# Recognition of a bacterial DUF433 domain-containing protein by a minibinder

Target, a bacterial DUF433 domain-containing protein: MKNGIDGILVSSPETCGGRIRIDGTRITVQQIAVWYKQGYSPEELADHYPHLTLAQVYTALAYYHANKSEIETALVYEKQEAERLEREYMKMRSRNHADSLIC

Starting minibinder: SDSKELEKKLEEIEKLPSEEKGEALIELMKEAMKAMEKKGKPKEKKALEELLENFKKNGKSENAIKLAIIILFLFIEGID

All structures and binding effects here are model predictions, and experiments might show otherwise.

## Helix 3 and the patch around target A55

Round 1 tests K43R+L51Q+F75Y, and binding-wise the variant is predicted to be severely impaired. In the starting design, binder K43 forms a salt bridge with target E43, L51 rests on target A55, and F75 meets target Y58. The variant has no reliable docked structure. Adding polar groups at two nonpolar contacts may be costly, but the three changes cannot be separated.

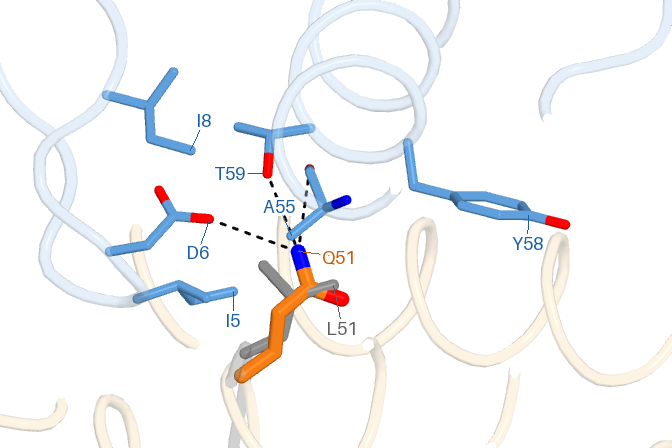
L51Q near target A55, Y58 and T59, with the old side chain gray, the new one orange and target residues blue. In every panel, a dashed line is a polar contact in that particular model; the discussion ignores those that don't recur across predictions.

In round 2, the computed outcome of L51Y+K66A+F75W is a large loss of binding. Binder K66 only grazes target A66, so trimming it removes little direct contact. The larger rings at binder positions 51 and 75 could crowd target A55 and Y58, though the model finds no dependable complex in which to check.

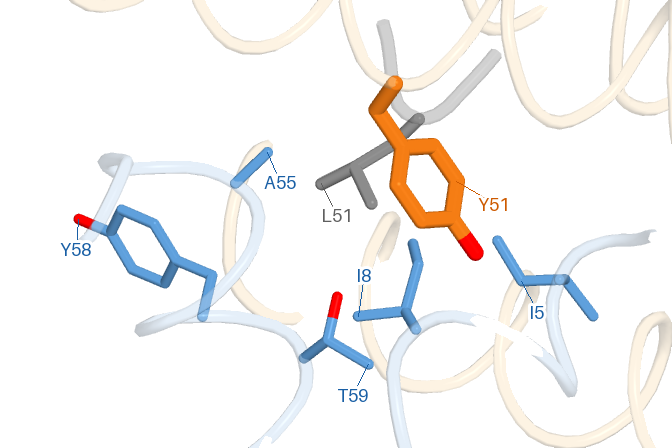
L51Y beside target I8, A55, Y58 and T59.

From the round 3 prediction, it seems that A47R+L51M+F75W is highly unfavorable to binding. Binder A47 lies against target L54 and A55, and arginine puts a long, charged chain in place of its single methyl group. That is a plausible source of trouble, although the placement of the variant is uncertain and either companion change may contribute.

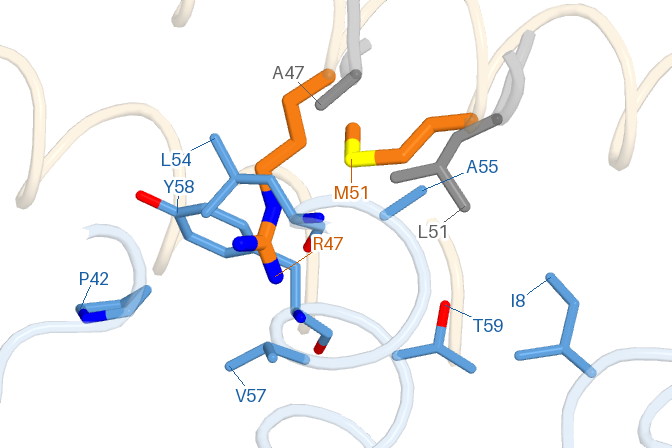
A47R and L51M near target L54, A55 and Y58, with the variant laid onto the earlier design's pose.

Round 4 makes L51I alone, and predicted binding is improved. Isoleucine touches target A55 as leucine does, while binder N54 loses a hydrogen bond to the backbone of target D6. These contacts do not account for the gain; branching nearer the backbone may simply fit the surface better. This variant becomes the running best.

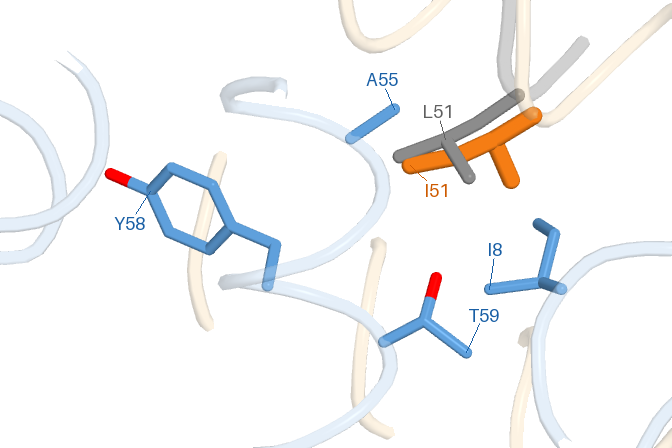
L51I with target I8, A55, Y58 and T59.

The modelled outcome of A47V, in round 5, is a steep loss of binding, with no credible docking arrangement. Valine is nonpolar like alanine but carries two more carbons. Since nothing else changes, the inference is that binder helix 3 approaches target L54 and A55 too closely to admit them.

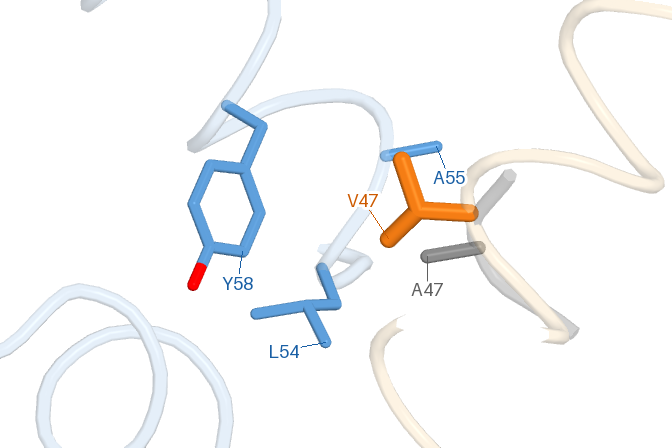
A47V facing target L54, A55 and Y58.

In round 6, it seems that I51G+I70F, placed in the running best, is strongly unfavorable to predicted binding, and the binder's position becomes uncertain. Glycine removes the side chain that covers target A55 and tends to loosen a helix. On helix 4, phenylalanine brings a rigid ring to where I70 meets target A62 and A66. Either could be responsible.

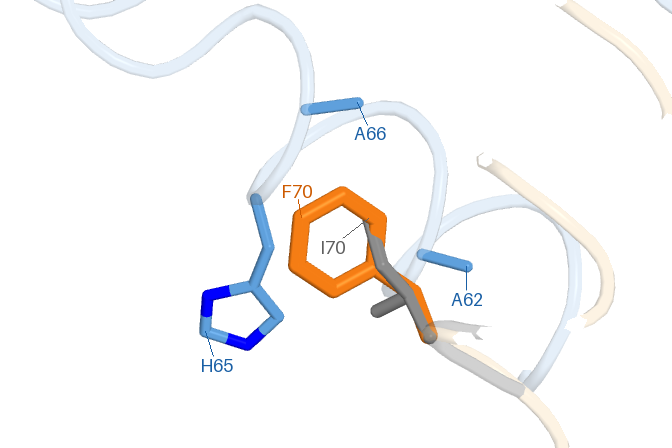
I70F near target A62, H65 and A66, with the variant laid onto the earlier design's pose.

Binding-wise, the A47I variant of round 7 is computed to be badly impaired. As with valine, the model cannot settle on a complex. Isoleucine helps at binder position 51, which also touches target A55, so the space available one helical turn earlier appears to matter more than added hydrophobicity.

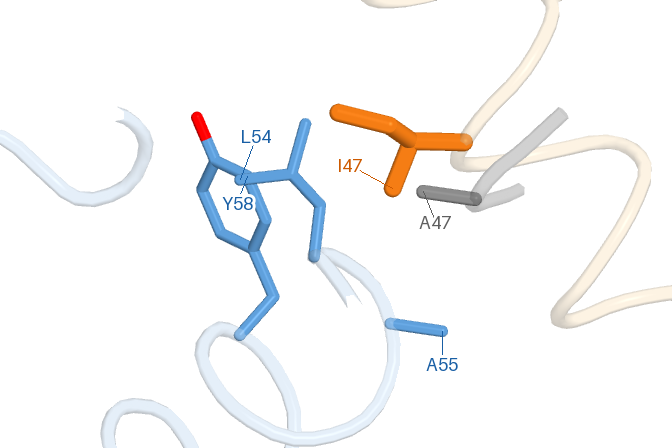
A47I facing target L54, A55 and Y58.

## Helix 4 and the surface around target A62

Round 8 brings K66T+I70M+L74R, whose expected outcome is a major loss of binding. In the running best, binder K66 touches target A66, I70 covers target A62 and A66, and L74 lies against target Y58, L61 and H65. No trustworthy complex emerges for the variant. Burying arginine's charge on this largely nonpolar surface is a likely cost, though it is not tested alone.

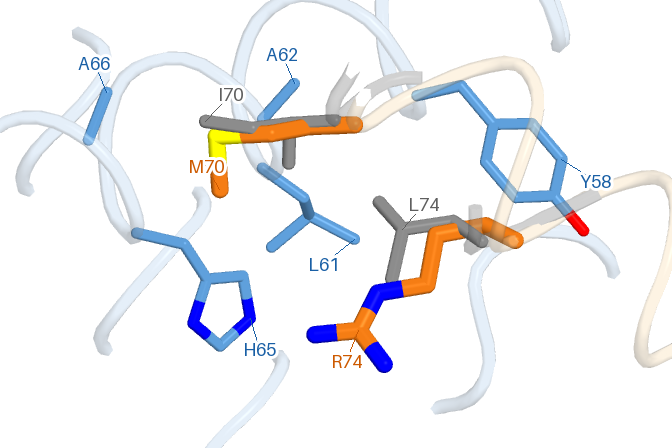
L74R and I70M along target Y58, L61, A62, H65 and A66.

In the round 9 model, L67K+L74P seems very unfavorable to binding and leaves the docking unresolved. Binder L67 normally nestles among target I5, A62 and Y63, a poor environment for a charged amine. Proline at binder position 74 both removes a leucine contact and interrupts the helix's backbone hydrogen bonding.

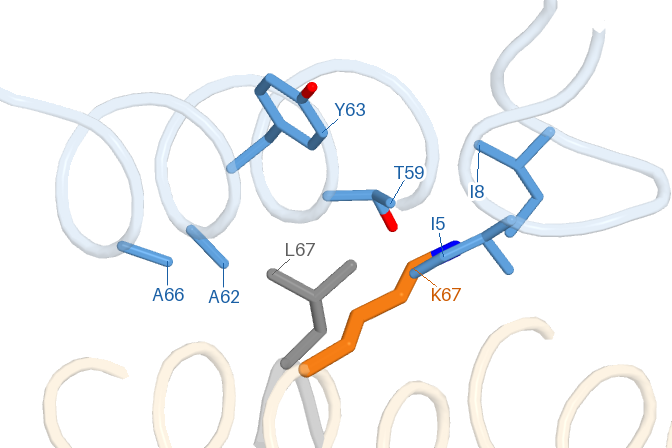
L67K near target I5, A62 and Y63, with the variant laid onto the earlier design's pose.

## The target's N-terminal loop

Round 10 introduces N54K, and predicted binding is essentially unchanged. Binder N54 touches target I8; the longer lysine reaches target I5 as well, and binder F55 also comes against I5. Extra contact with this loop thus brings no evident benefit, and the running best keeps its asparagine.

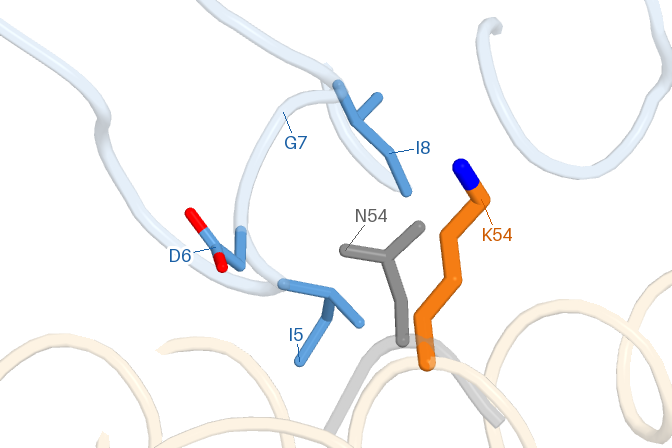
N54K beside target I5, D6, G7 and I8.

The predicted outcome of N63Q+A68V, in round 11, is a gain in binding. Binder N63 has no persistent contact with the target, whereas the longer glutamine reaches target G4. Binder position 68 makes no lasting contact as alanine or valine. Elsewhere, binder K43 gains a salt bridge with target D47. The benefit could come from these contacts or from adjustments within the binder, and both changes enter the running best.

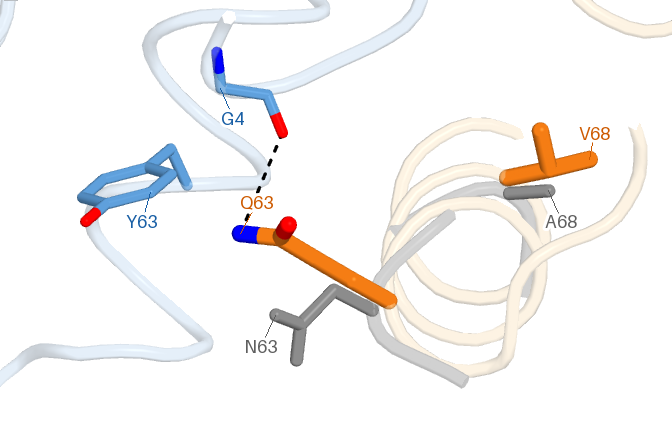
N63Q and A68V, with target G4 and Y63.

In round 12, it seems that F55H is sharply unfavorable to modelled binding, with no convincing bound structure. Binder F55 makes no consistent contact with the target in the running best, so interface contacts do not explain the loss. Its ring may support the binder's own fold in a way that the smaller, more polar histidine cannot.

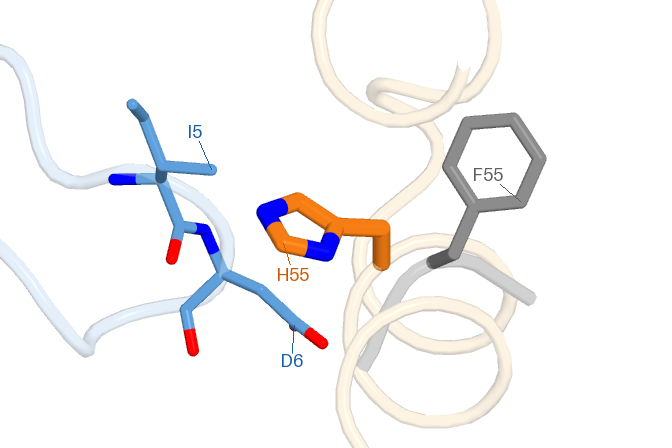
F55H near target I5 and D6.

## Contacts along both binder helices

Binding-wise, round 13's I70P variant is expected to be greatly impaired. Binder I70 spans target A62 and A66, and with proline the model no longer places the binder reliably. Proline has no backbone NH to donate, so it probably distorts helix 4 in the middle of its binding face.

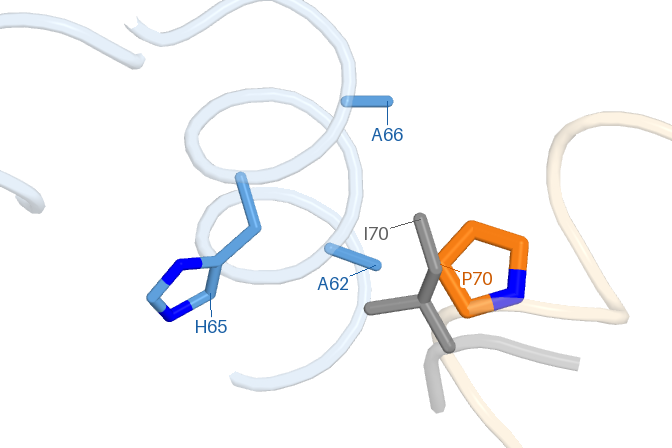
I70P opposite target A62, H65 and A66.

For round 14, the computed outcome of A47L+A64I+K66W is a heavy loss of binding and an ill-defined complex. All three side chains grow: A47 against target L54 and A55, A64 at the fringe of target I5, and K66 against target A66. The valine and isoleucine results make binder position 47 the leading suspect, without clearing the others.

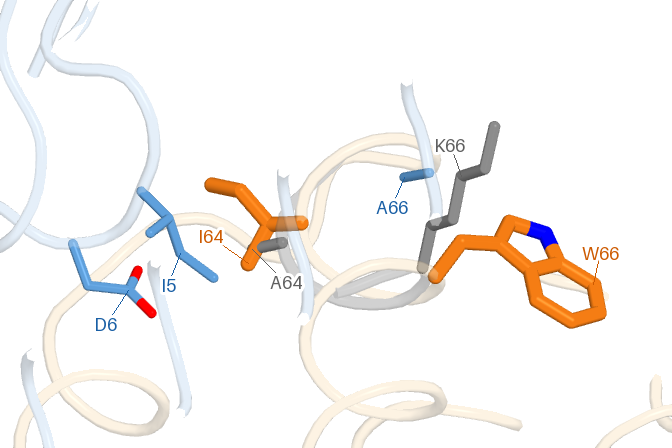
K66W and A64I near target I5, D6 and A66, with the variant laid onto the earlier design's pose.

According to the round 15 prediction, K43W+A47T seems markedly unfavorable to binding. Tryptophan gives up binder K43's salt bridge with target D47 and finds no stable contact in return. Threonine still touches target L54 and A55, and binder I71 gains contact with target Y58. The lost charge pair and a valine-shaped side chain at position 47 may both contribute.

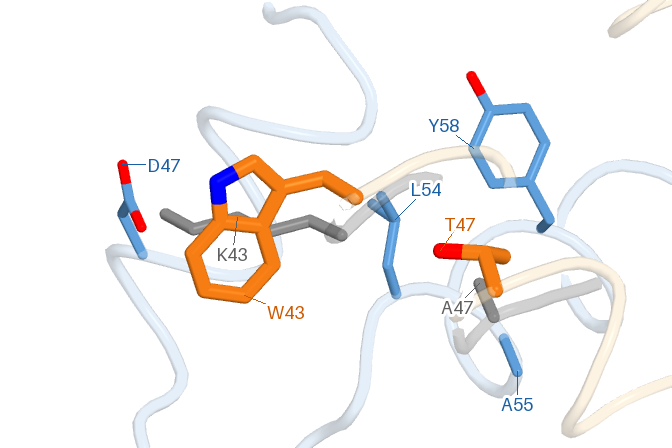
A47T and K43W with target D47, L54, A55 and Y58.

## The region around target E43, D47 and Y58

Round 16 combines E44H+A64Q+F75M, and binding-wise the variant is predicted to be improved. Binder E44 places a negative charge close to target E43. Histidine instead hydrogen-bonds to target E43 and Y58, and lies against both and against target L54. M75 keeps phenylalanine's contact with target Y58, while Q64 only brushes target I5 and D6.

Binder I70 also gains contact with target H65, and I71 with target Y58, although binder N58 loses a hydrogen bond to the backbone of target D6. Exchanging repulsion for hydrogen bonds is an attractive explanation, but no variant isolates it. All three changes are carried forward.

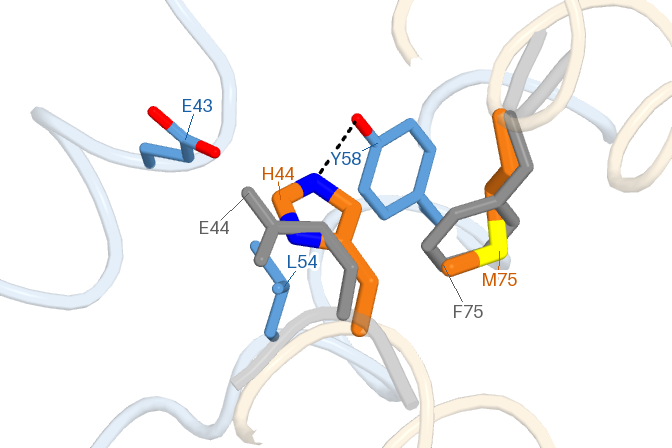
E44H and F75M with target E43, L54 and Y58.

In round 17, the modelled outcome of A47V+I70V+I71Y is a large loss of binding, without a dependable docked structure. Valine shortens binder I70, which covers target A62, H65 and A66, and tyrosine enlarges I71, which sits among target Y58, T59 and A62. Because A47V is very damaging alone, little can be inferred about either.

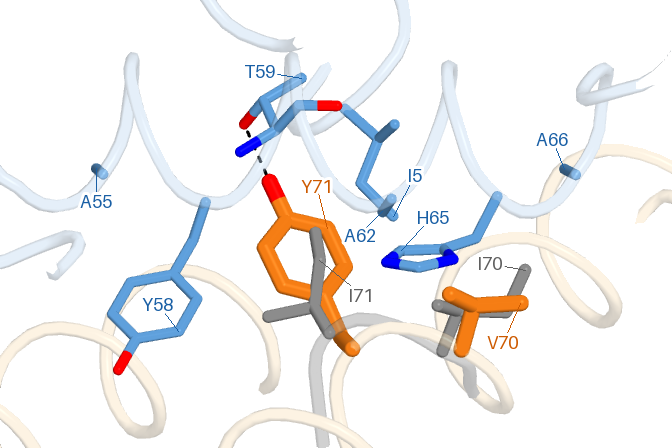
I71Y and I70V along target Y58, T59, A62, H65 and A66.

In round 18, it seems that K43G is unfavorable to predicted binding. The salt bridge with target D47 disappears, and glycine merely skims target L54. Binder H44 loses its packing against target E43 and L54, and binder N54 its hydrogen bond to target D6. New contacts from binder F55 to target D6, and from Q64 to the backbone of target I5, do not compensate. The lysine probably helps both through its charge and by steadying this part of helix 3.

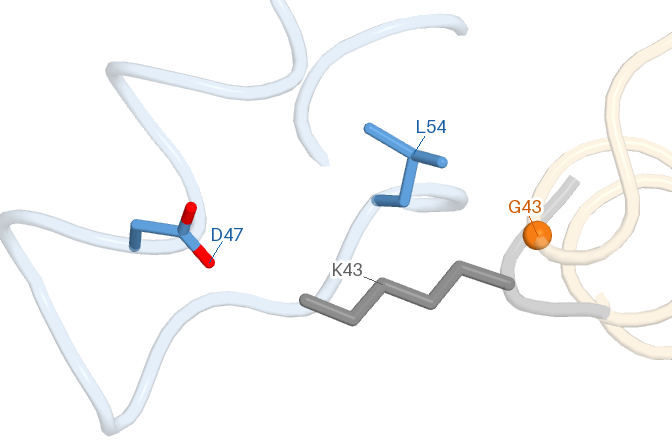
K43G near target D47 and L54.

## What the target wants from a binder

The best design overall comes from round 16 and carries E44H+L51I+N63Q+A64Q+A68V+F75M. It is predicted to bind far better than the start, and its interface is modelled with confidence.

Final sequence: SDSKELEKKLEEIEKLPSEEKGEALIELMKEAMKAMEKKGKPKHKKALEEILENFKKNGKSEQQIKLVIIILFLMIEGID

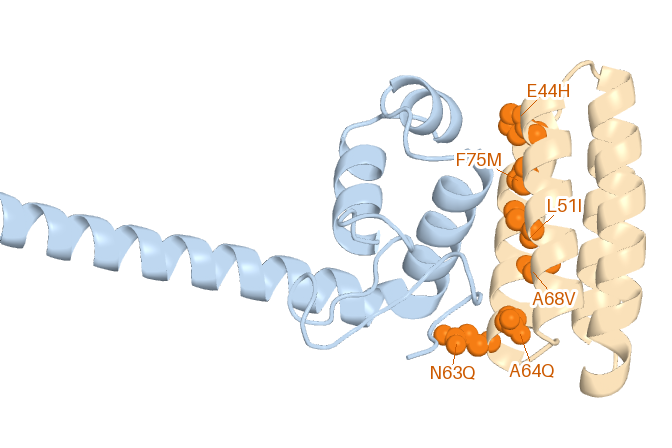
The whole final complex, with the target pale blue, the binder pale orange and side chains that differ from the start as orange spheres.

The predictions favor a close, mostly nonpolar fit across the target surface from L54 to A66. On binder helix 3, that means alanine at position 47, against target L54 and A55, and isoleucine at 51. On helix 4, aliphatic L67, I70, I71 and L74 cover target A62 and its neighbors, with M75 on target Y58.

At the acidic edge, the favored designs pair binder K43 with target D47 and offer target E43 and Y58 a hydrogen-bonding histidine at position 44. Near the target's N-terminal loop, binder position 54 accepts asparagine or lysine about equally.

The predictions argue against enlarging binder A47, putting proline in helix 4, removing the lysine at 43, or replacing F55 with histidine. Charges at binder positions 67 and 74, and larger rings at 51, 70, 71 and 75, also look risky, although that evidence comes only from combined changes.